Student: One leucine of the target, ATP phosphoribosyltransferase from Anaeromyxobacter dehalogenans, sits ringed by side chains of an 87-residue minibinder.

The target sequence is MPGTSELITVAVPKGRLLQESSALFERALGVSPRKLLEGTRKLAADAPEAGLRFISIRAGDVASYVEHGAAEVGIVGLDVLREEPRDLYEPLDLGIGRCTVIVARPKGARPLPRGVAPRVATKYLSLAARHFAAKGVPAEIIPLHGSIEVAPSLGLADTIVDITETGETLRANGLVIEEKVLEVSARLVVNRVALKLHPERLRLLIEALRAAVAAADAEAR

The starting binder is QNAIQRFMQKLLAKLPLDEMRRIILDPRFQVLAEELNEALDSADATLEEIDDLMLQVGRLVESLVAPENVQIVEDIVDEVMEEHHNQ

Predicted complex (target, then binder):
């Protein structure tokens, strides 16, 4: 097995995606980032038998880490990638972290007067702007993070664009889904320079994960 | 609902709307609320880490409300933290 300087670094996001991606790595390569990181209390753990090093970082930072070469490979939600495109390869849909970016509005809300642009609270500025532009609807995008779902009840917005898995938070705030903007799953991303420097090693990793995804899909049926 | 969602619902029920608007528009609140959401979603976050973030959110919200509403916020923070500990 190569030493630590020869390991391919994989950035895995903290949270639920760490659990889901660990199951895929275990199936593909017999190593679990979650189990390795759990034992160390550190943000990094080596799996030299697989030629890999795992780092656990905030989900919002993974794409940047991979783009700039701090990791050769990363796991990133499609919402992050489509909101801010980066210079990365996306060779594989991992089929995990499933959720949806949606447009939601208050249940029973009256249509806006003719000629009035809807105010849309969202952290997905680019996705929302493109969505409404594609429909020919002028919209005022209002940047908001954190508790977006309460904005309509406070009179700060007419609709929201937000990510949802089950709709529970939307229902708790009296909102209903009006449209879907983007179906999200986590994607494997690869640094462009790393792919040129280590094409065979990265190809083997990608194909092992592709097989694991296919096997997991077959078993879920 | 997670702890930050319960916190926001309890605030909405008791605070004037203009104070609620000031809270959710505050950039510091937006950052802390996102951090708390991420911690609540994390398999590795400890109760101590969650409590620390809740207290930070509480102190910030107290600084954004009228003095007569500070006790309302303190009570809600205590209630939400207690509920979270009992999950």
């Amino acid at each position: 097995m190569p030493g630590t300087s020869e390991l391919i670094t994989v950035a895995v996001p903290k949270g639920r995606l760490l659990q889901e991606s660990s199951a895929l790595f275990e199936r593909a390569l017999g190593v679990s980032p979650r189990k390795l990181l759990e034992g160390t209390r550190k943000l990094a753990a080596d799996a030299p038998e697989a030629g890999l090093r795992f780092i656990s970082i905030r989900a919002g930072d993974v794409a940047s880490y991979v783009e700039h070469g701090a990791a050769e490979v990363g796991i990133v939600g499609l919402d992050v990638l489509r909101e801010e495109p980066r210079d990365l390869y996306e060779p594989l849909d991992l089929g995990i972290g499933r959720c949806t970016v949606i447009v939601a509005r208050p249940k029973g809300a009256r249509p806006l007067p003719r000629g009035v642009a809807p105010r849309v609270a969202t952290k997905y500025l680019s996705l929302a702007a493109r969505h409404f532009a594609a429909k020919g609807v002028p919209a005022e995008i209002i940047p908001l993070h954190g508790s977006i779902e309460v904005a309509p009840s406070l009179g700060l917005a007419d609709t929201i664009v937000d990510i949802t898995e089950t709709g529970e938070t939307l229902r708790a705030n009296g909102l209903v889904i009006e449209e879907k903007v983007l179906e999200v799953s986590a994607r494997l991303v690869v640094n462009r320079v790393a792919l040129k420097l280590h094409p065979e090693r990265l190809r083997l990793l990608i194909e092992a994960l592709r097989a694991a995804v296919a096997a997991a899909d077959a078993e879920a049926r | 609902q997670n702890a930050i969602q319960r916190f926001m619902q309890k605030l909405l029920a008791k605070l004037p709307l203009d104070e609620m608007r000031r809270i959710i528009l505050d950039p510091r609140f937006q950052v802390l609320a996102e951090e708390l959401n991420e911690a609540l979603d994390s398999a590795d976050a400890t109760l101590e880490e969650i409590d620390d973030l809740m207290l930070q959110v509480g102190r910030l919200v107290e600084s954004l409300v009228a003095p007569e509403n500070v006790q309302i916020v303190e009570d809600i923070v205590d209630e939400v933290m207690e509920e979270h500990h009992n999950q």

How do they meet?

Tutor: That leucine is L154. With target V150, A151 and L156, it forms a hydrophobic patch under binder helices 1 and 2. Helix 3 crosses the target's L144 to G146 loop and makes salt bridges to its K123 and R58. Every structure and outcome here is computed, with nothing measured at the bench.

Student: What does L12Q do in binder helix 1?

Tutor: Predicted affinity stays about level, so the start remains the incumbent. Leucine rests against target V150 and L154, while glutamine keeps L154 and hydrogen-bonds to S153. Other helix 1 contacts drop away as helix 2 gains some, so the changes may cancel.

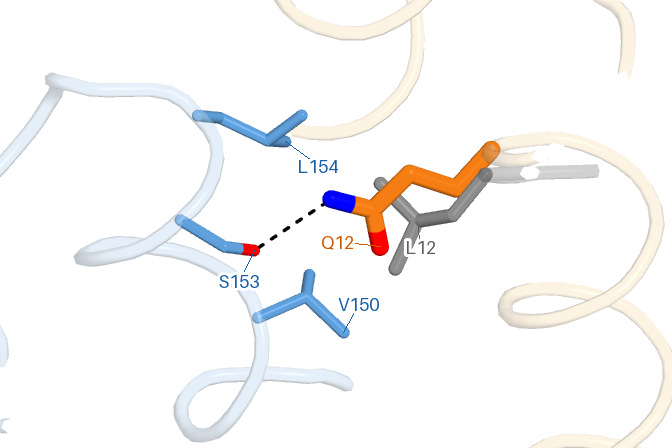
Binder L12Q is shown near target V150, S153 and L154, with the old side chain gray, the new one orange and target residues blue. Only one of the repeated predictions is pictured each time, with dashes for its possible hydrogen bonds; the text goes by what most predictions agree on, which may be fewer bonds.

Student: What about M8A with Q30L?

Tutor: That design underperforms badly in silico and is dropped. In the incumbent, M8 of helix 1 covers target S147 and V150, while Q30 of helix 3 lies against L144 and H145 and hydrogen-bonds to the H145 backbone. The mutant has no reliable docking position. Lost bulk or the lost hydrogen bond could be responsible, but neither mutation is isolated.

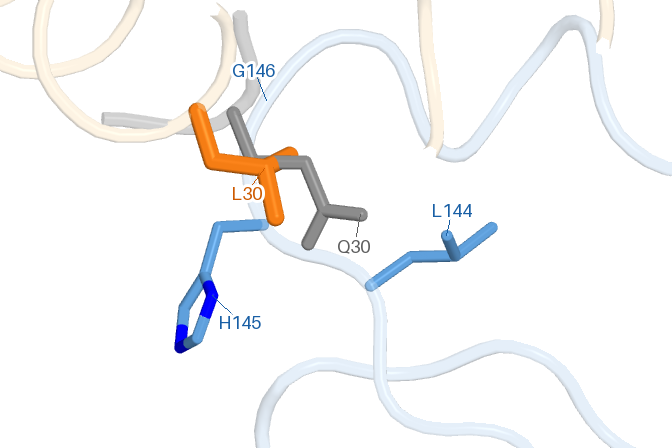
Binder Q30L is shown with target L144, H145 and G146.

Student: And M20Y in helix 2?

Tutor: The modelled interaction gets far weaker, so methionine stays. M20 leans on target L154, whereas the tyrosine design cannot be placed with confidence. A rigid ring may not fit where a flexible chain does.

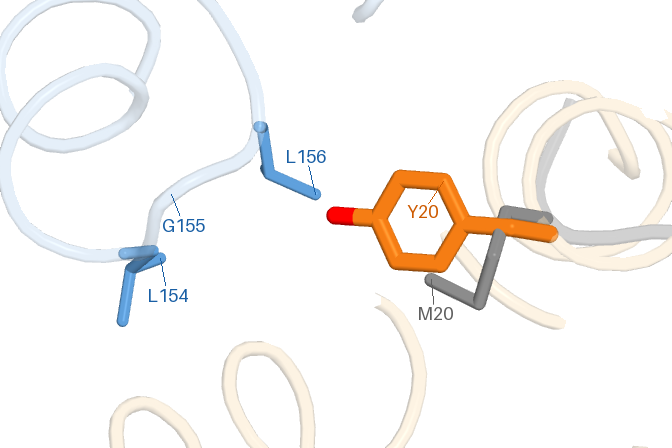
Binder M20Y is shown near target L154, G155 and L156, with the old binder laid onto the new pose.

Student: How does Q1L fare at the binder's N-terminus?

Tutor: Predicted affinity increases slightly, making this the incumbent. Glutamine touches only target A172. Leucine also reaches E168 and T169, and its backbone hydrogen-bonds to E168. A nonpolar side chain plausibly sits better against the carbon-rich parts of that target helix.

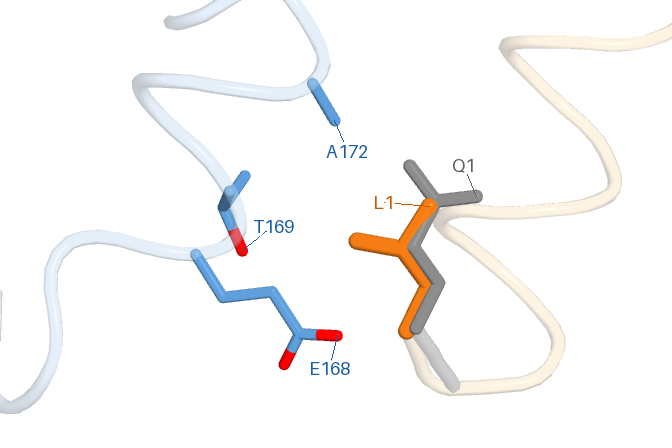
Binder Q1L is shown with target E168, T169 and A172.

Student: Suppose we add Q9Y and I24Y?

Tutor: Predicted affinity decreases sharply, and neither is kept. Binder Y9 retains the hydrogen bond to target N173 and adds packing there and on V150. Y24 leaves target V150, reaches L144 and S147, and bonds to the S147 backbone. Meanwhile, binder L1 loses E168 and A172. The larger rings may shift the binder, though I cannot blame either alone.

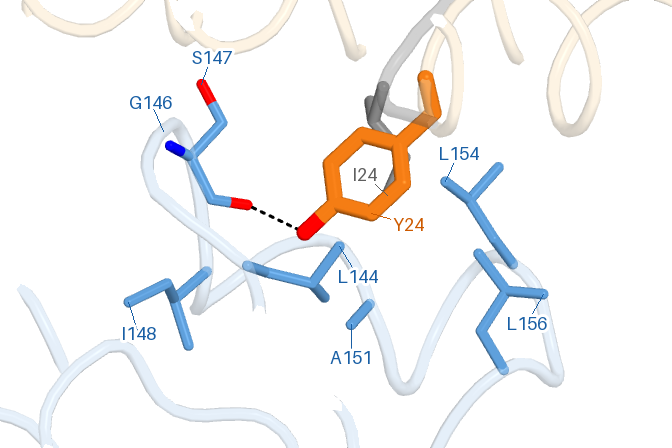
Binder I24Y is shown among target residues including L144, S147, A151, L154 and L156.

Student: What happens with L17I and S42D?

Tutor: The pair outperforms the incumbent in silico and is carried forward. In helix 2, I17 settles against target L154, which leucine only grazes. In the loop after helix 3, D42 likewise firms up a marginal contact with target G15, and binder D44 gains a salt bridge to R34. Either mutation, or both, could supply the benefit.

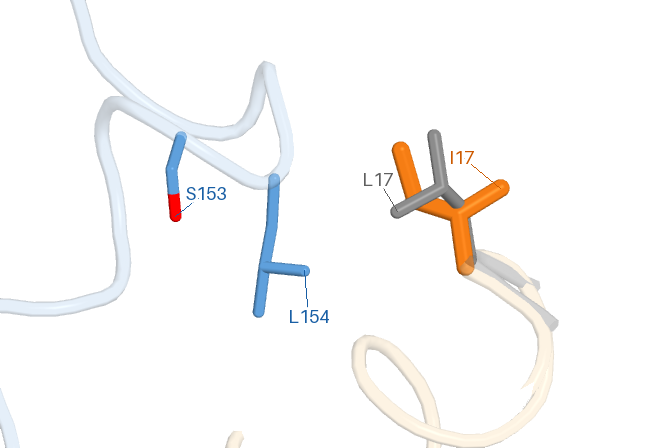
Binder L17I is shown with target S153 and L154.

Student: How does L12Q behave on this background?

Tutor: The modelled interaction is essentially unchanged, so it is not kept. Glutamine again trades target V150 for a hydrogen bond to S153, and binder Q9 switches its bond from target N173 to the A172 backbone. These look like even exchanges.

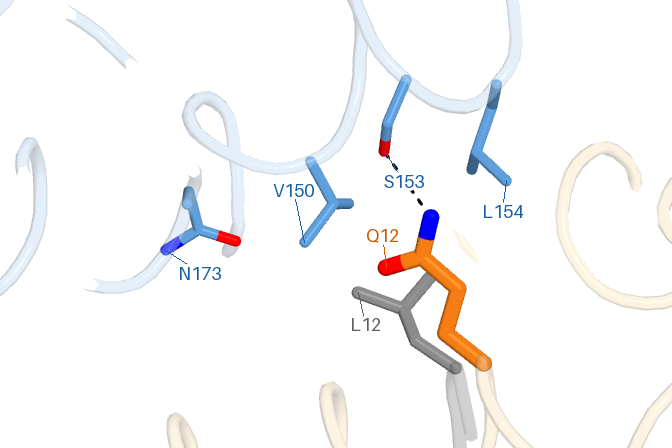
Binder L12Q is shown with target V150, S153, L154 and N173.

Student: And I24L?

Tutor: It ties in silico, and the incumbent stands. Leucine gains target L144 and S147 but gives up L156, while binder L1, Q5 and M8 lose some packing. The patch appears to accept either branching pattern at this size.

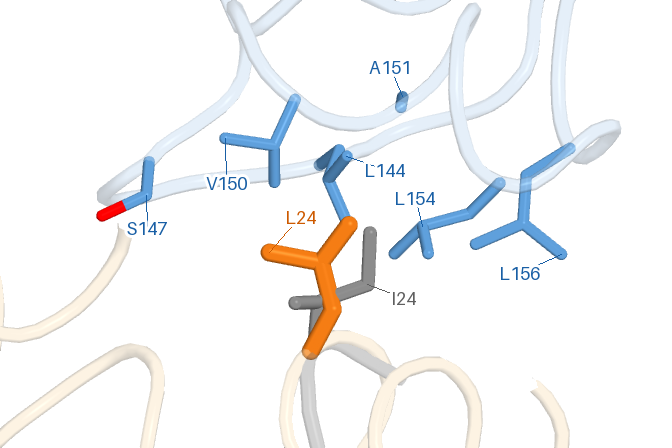
Binder I24L is shown with target L144, S147, V150, A151, L154 and L156.

Student: What about I4L together with L12Q?

Tutor: The modelled interaction gets slightly stronger, and both join the incumbent. In helix 1, I4 has no lasting target contact, and L4 only brushes G146 and S147. Q12 bonds to target S153 while keeping V150 and L154, and binder E34 picks up H145. Since L12Q alone is neutral on the same background, I4L probably contributes, by itself or in combination, though its faint contacts do not explain how.

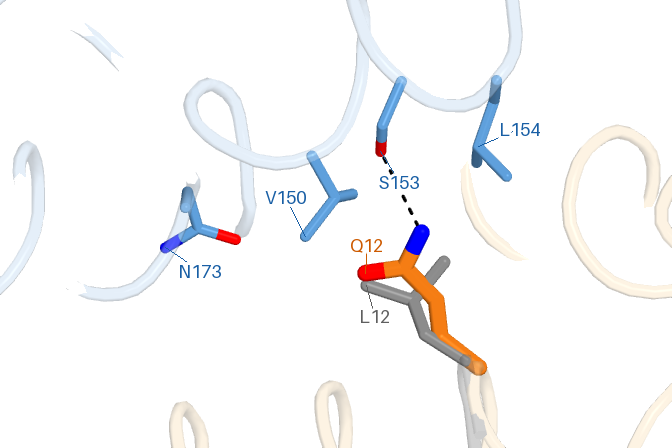
Binder L12Q is shown beside target V150, S153, L154 and N173.

Student: Then L4M with I24L?

Tutor: Predicted affinity hardly moves, so neither is adopted. M4 merely skims target S147. L24 keeps isoleucine's partners and adds L144 and S147, but binder Q12 slips off target L154 and binder N37 loses its bond to the G146 backbone. Those losses may offset the wider packing.

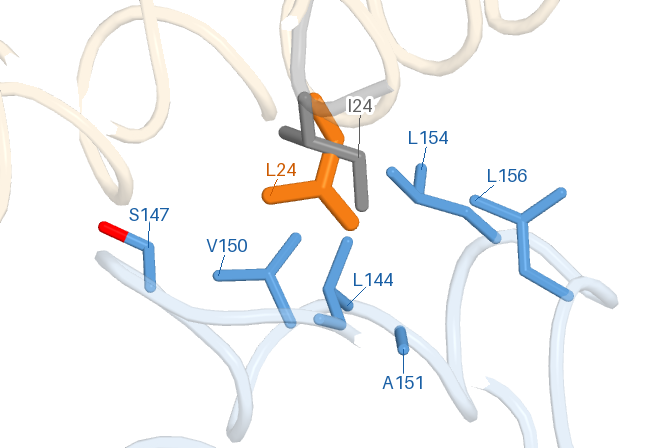
Binder I24L is shown amid target L144, S147, V150, A151, L154 and L156.

Student: What does the charge reversal E62K do?

Tutor: The design performs about the same in silico, and E62 stays. Neither side chain at this helix 4 position steadily meets the target, which probably explains the tolerance. Some contacts shift elsewhere without net effect.

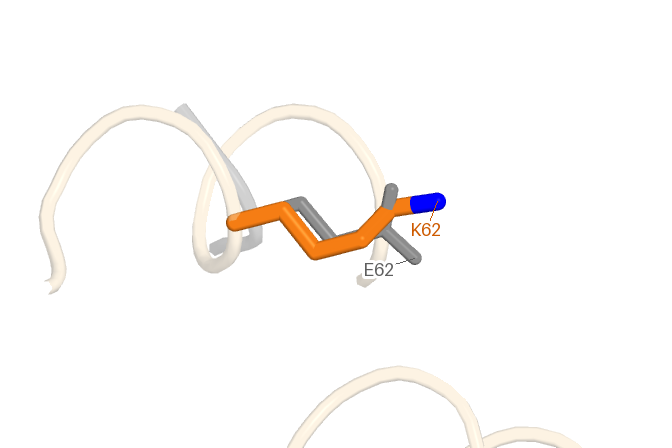
Binder E62K is shown with no target residue close enough to draw.

Student: And F29R in helix 3?

Tutor: The modelled interaction holds steady, so F29 remains. Phenylalanine scarcely reaches target S147, whereas arginine hydrogen-bonds to the backbones of H145 and G146. However, binder M8, R21 and I24 lose contacts on the hydrophobic patch, perhaps cancelling that gain.

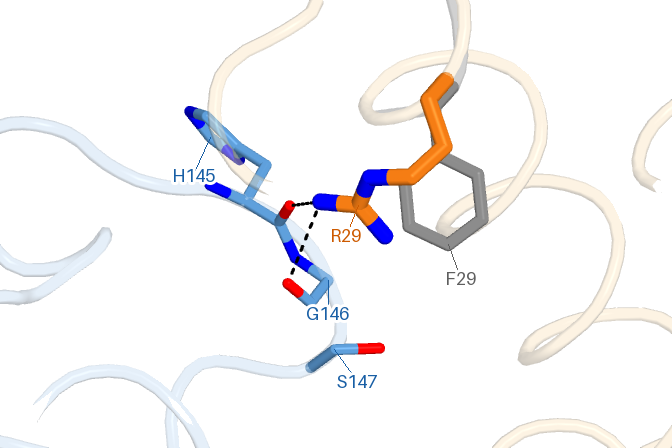
Binder F29R is shown with target H145, G146 and S147.

Student: How about E49D in helix 4?

Tutor: Predicted affinity is much the same, and the incumbent stays. The shorter aspartate loses glutamate's salt bridge to target R41, and the bridge from binder D44 to target R34 also goes. Both seem dispensable, as salt bridges exposed to water often are.

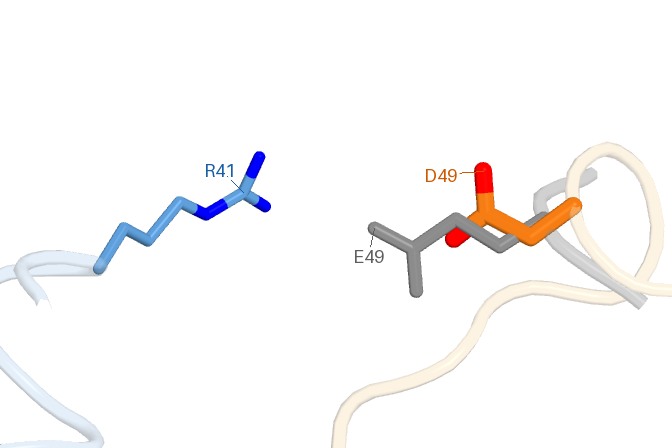
Binder E49D is shown with target R41.

Student: What does A43P do in the loop before helix 4?

Tutor: It narrowly outperforms the incumbent in silico and replaces it. Alanine has only glancing contact with target Q19 and R34, while proline nestles against G15 and R16. Its ring may also steady the loop, although binder D41 loses a hydrogen bond to the R16 backbone.

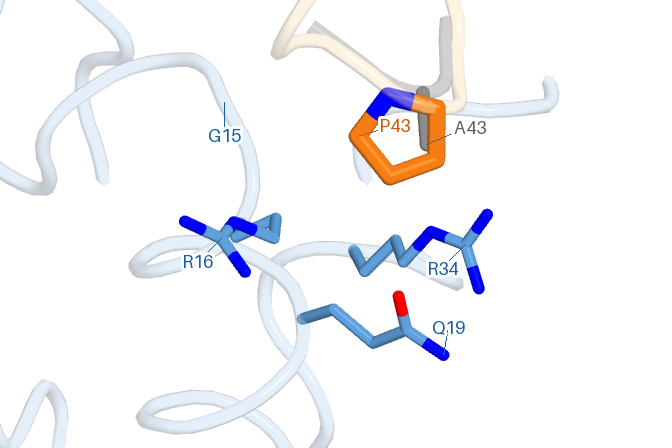
Binder A43P is shown with target G15, R16, Q19 and R34.

Student: And D44F next door?

Tutor: There is no real change in predicted affinity, so D44 is retained. Phenylalanine exchanges the salt bridge to target R34 for packing against the target's L18, L37 and E38. Binder D42 and P43 lose some packing, and binder E34 loses its bridge to K123, which may balance the new contacts.

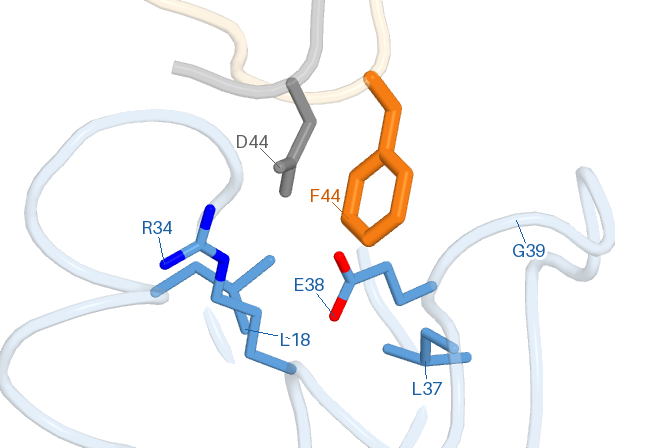
Binder D44F is shown with target L18, R34, L37, E38 and G39.

Student: Which design comes out best overall?

Tutor: The one carrying Q1L, I4L, L12Q, L17I, S42D and A43P. It far outperforms the start in silico, and its interface is confidently predicted.

Its sequence is LNALQRFMQKLQAKLPIDEMRRIILDPRFQVLAEELNEALDDPDATLEEIDDLMLQVGRLVESLVAPENVQIVEDIVDEVMEEHHNQ

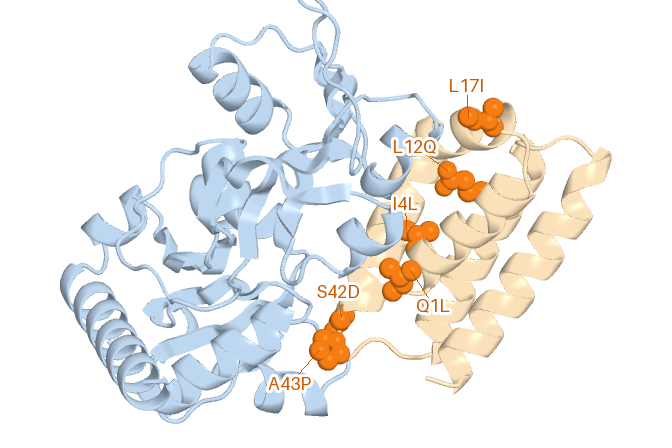
The final complex is shown with the target pale blue, the binder pale orange and side chains that differ from the start as orange spheres.

Student: So what does this target want from a binder?

Tutor: The predictions favor methionine and aliphatic side chains over target V150, A151, L154 and L156, supplied by binder M8, I17, M20, I24 and L25, with R21 bonding to the L154 backbone. Binder position 24 takes isoleucine or leucine, and position 12 leucine or glutamine.

Around that core, the best model is more polar. Binder Q5 bonds to target T169, and Q30 and N37 to the backbone of target H145 and G146. The binder's acidic E34, E38 and D41 pair with target K123, R58 and R16. At the edges, the predictions favor leucine at binder position 1 and proline at 43, along with the pairs I17 with D42 and L4 with Q12.

They disfavor tyrosine at 20, tyrosines at 9 and 24 together, and M8A combined with Q30L. New contacts at 29 or 44 bring no predicted gain and come with losses elsewhere, so judge each mutation across the whole interface.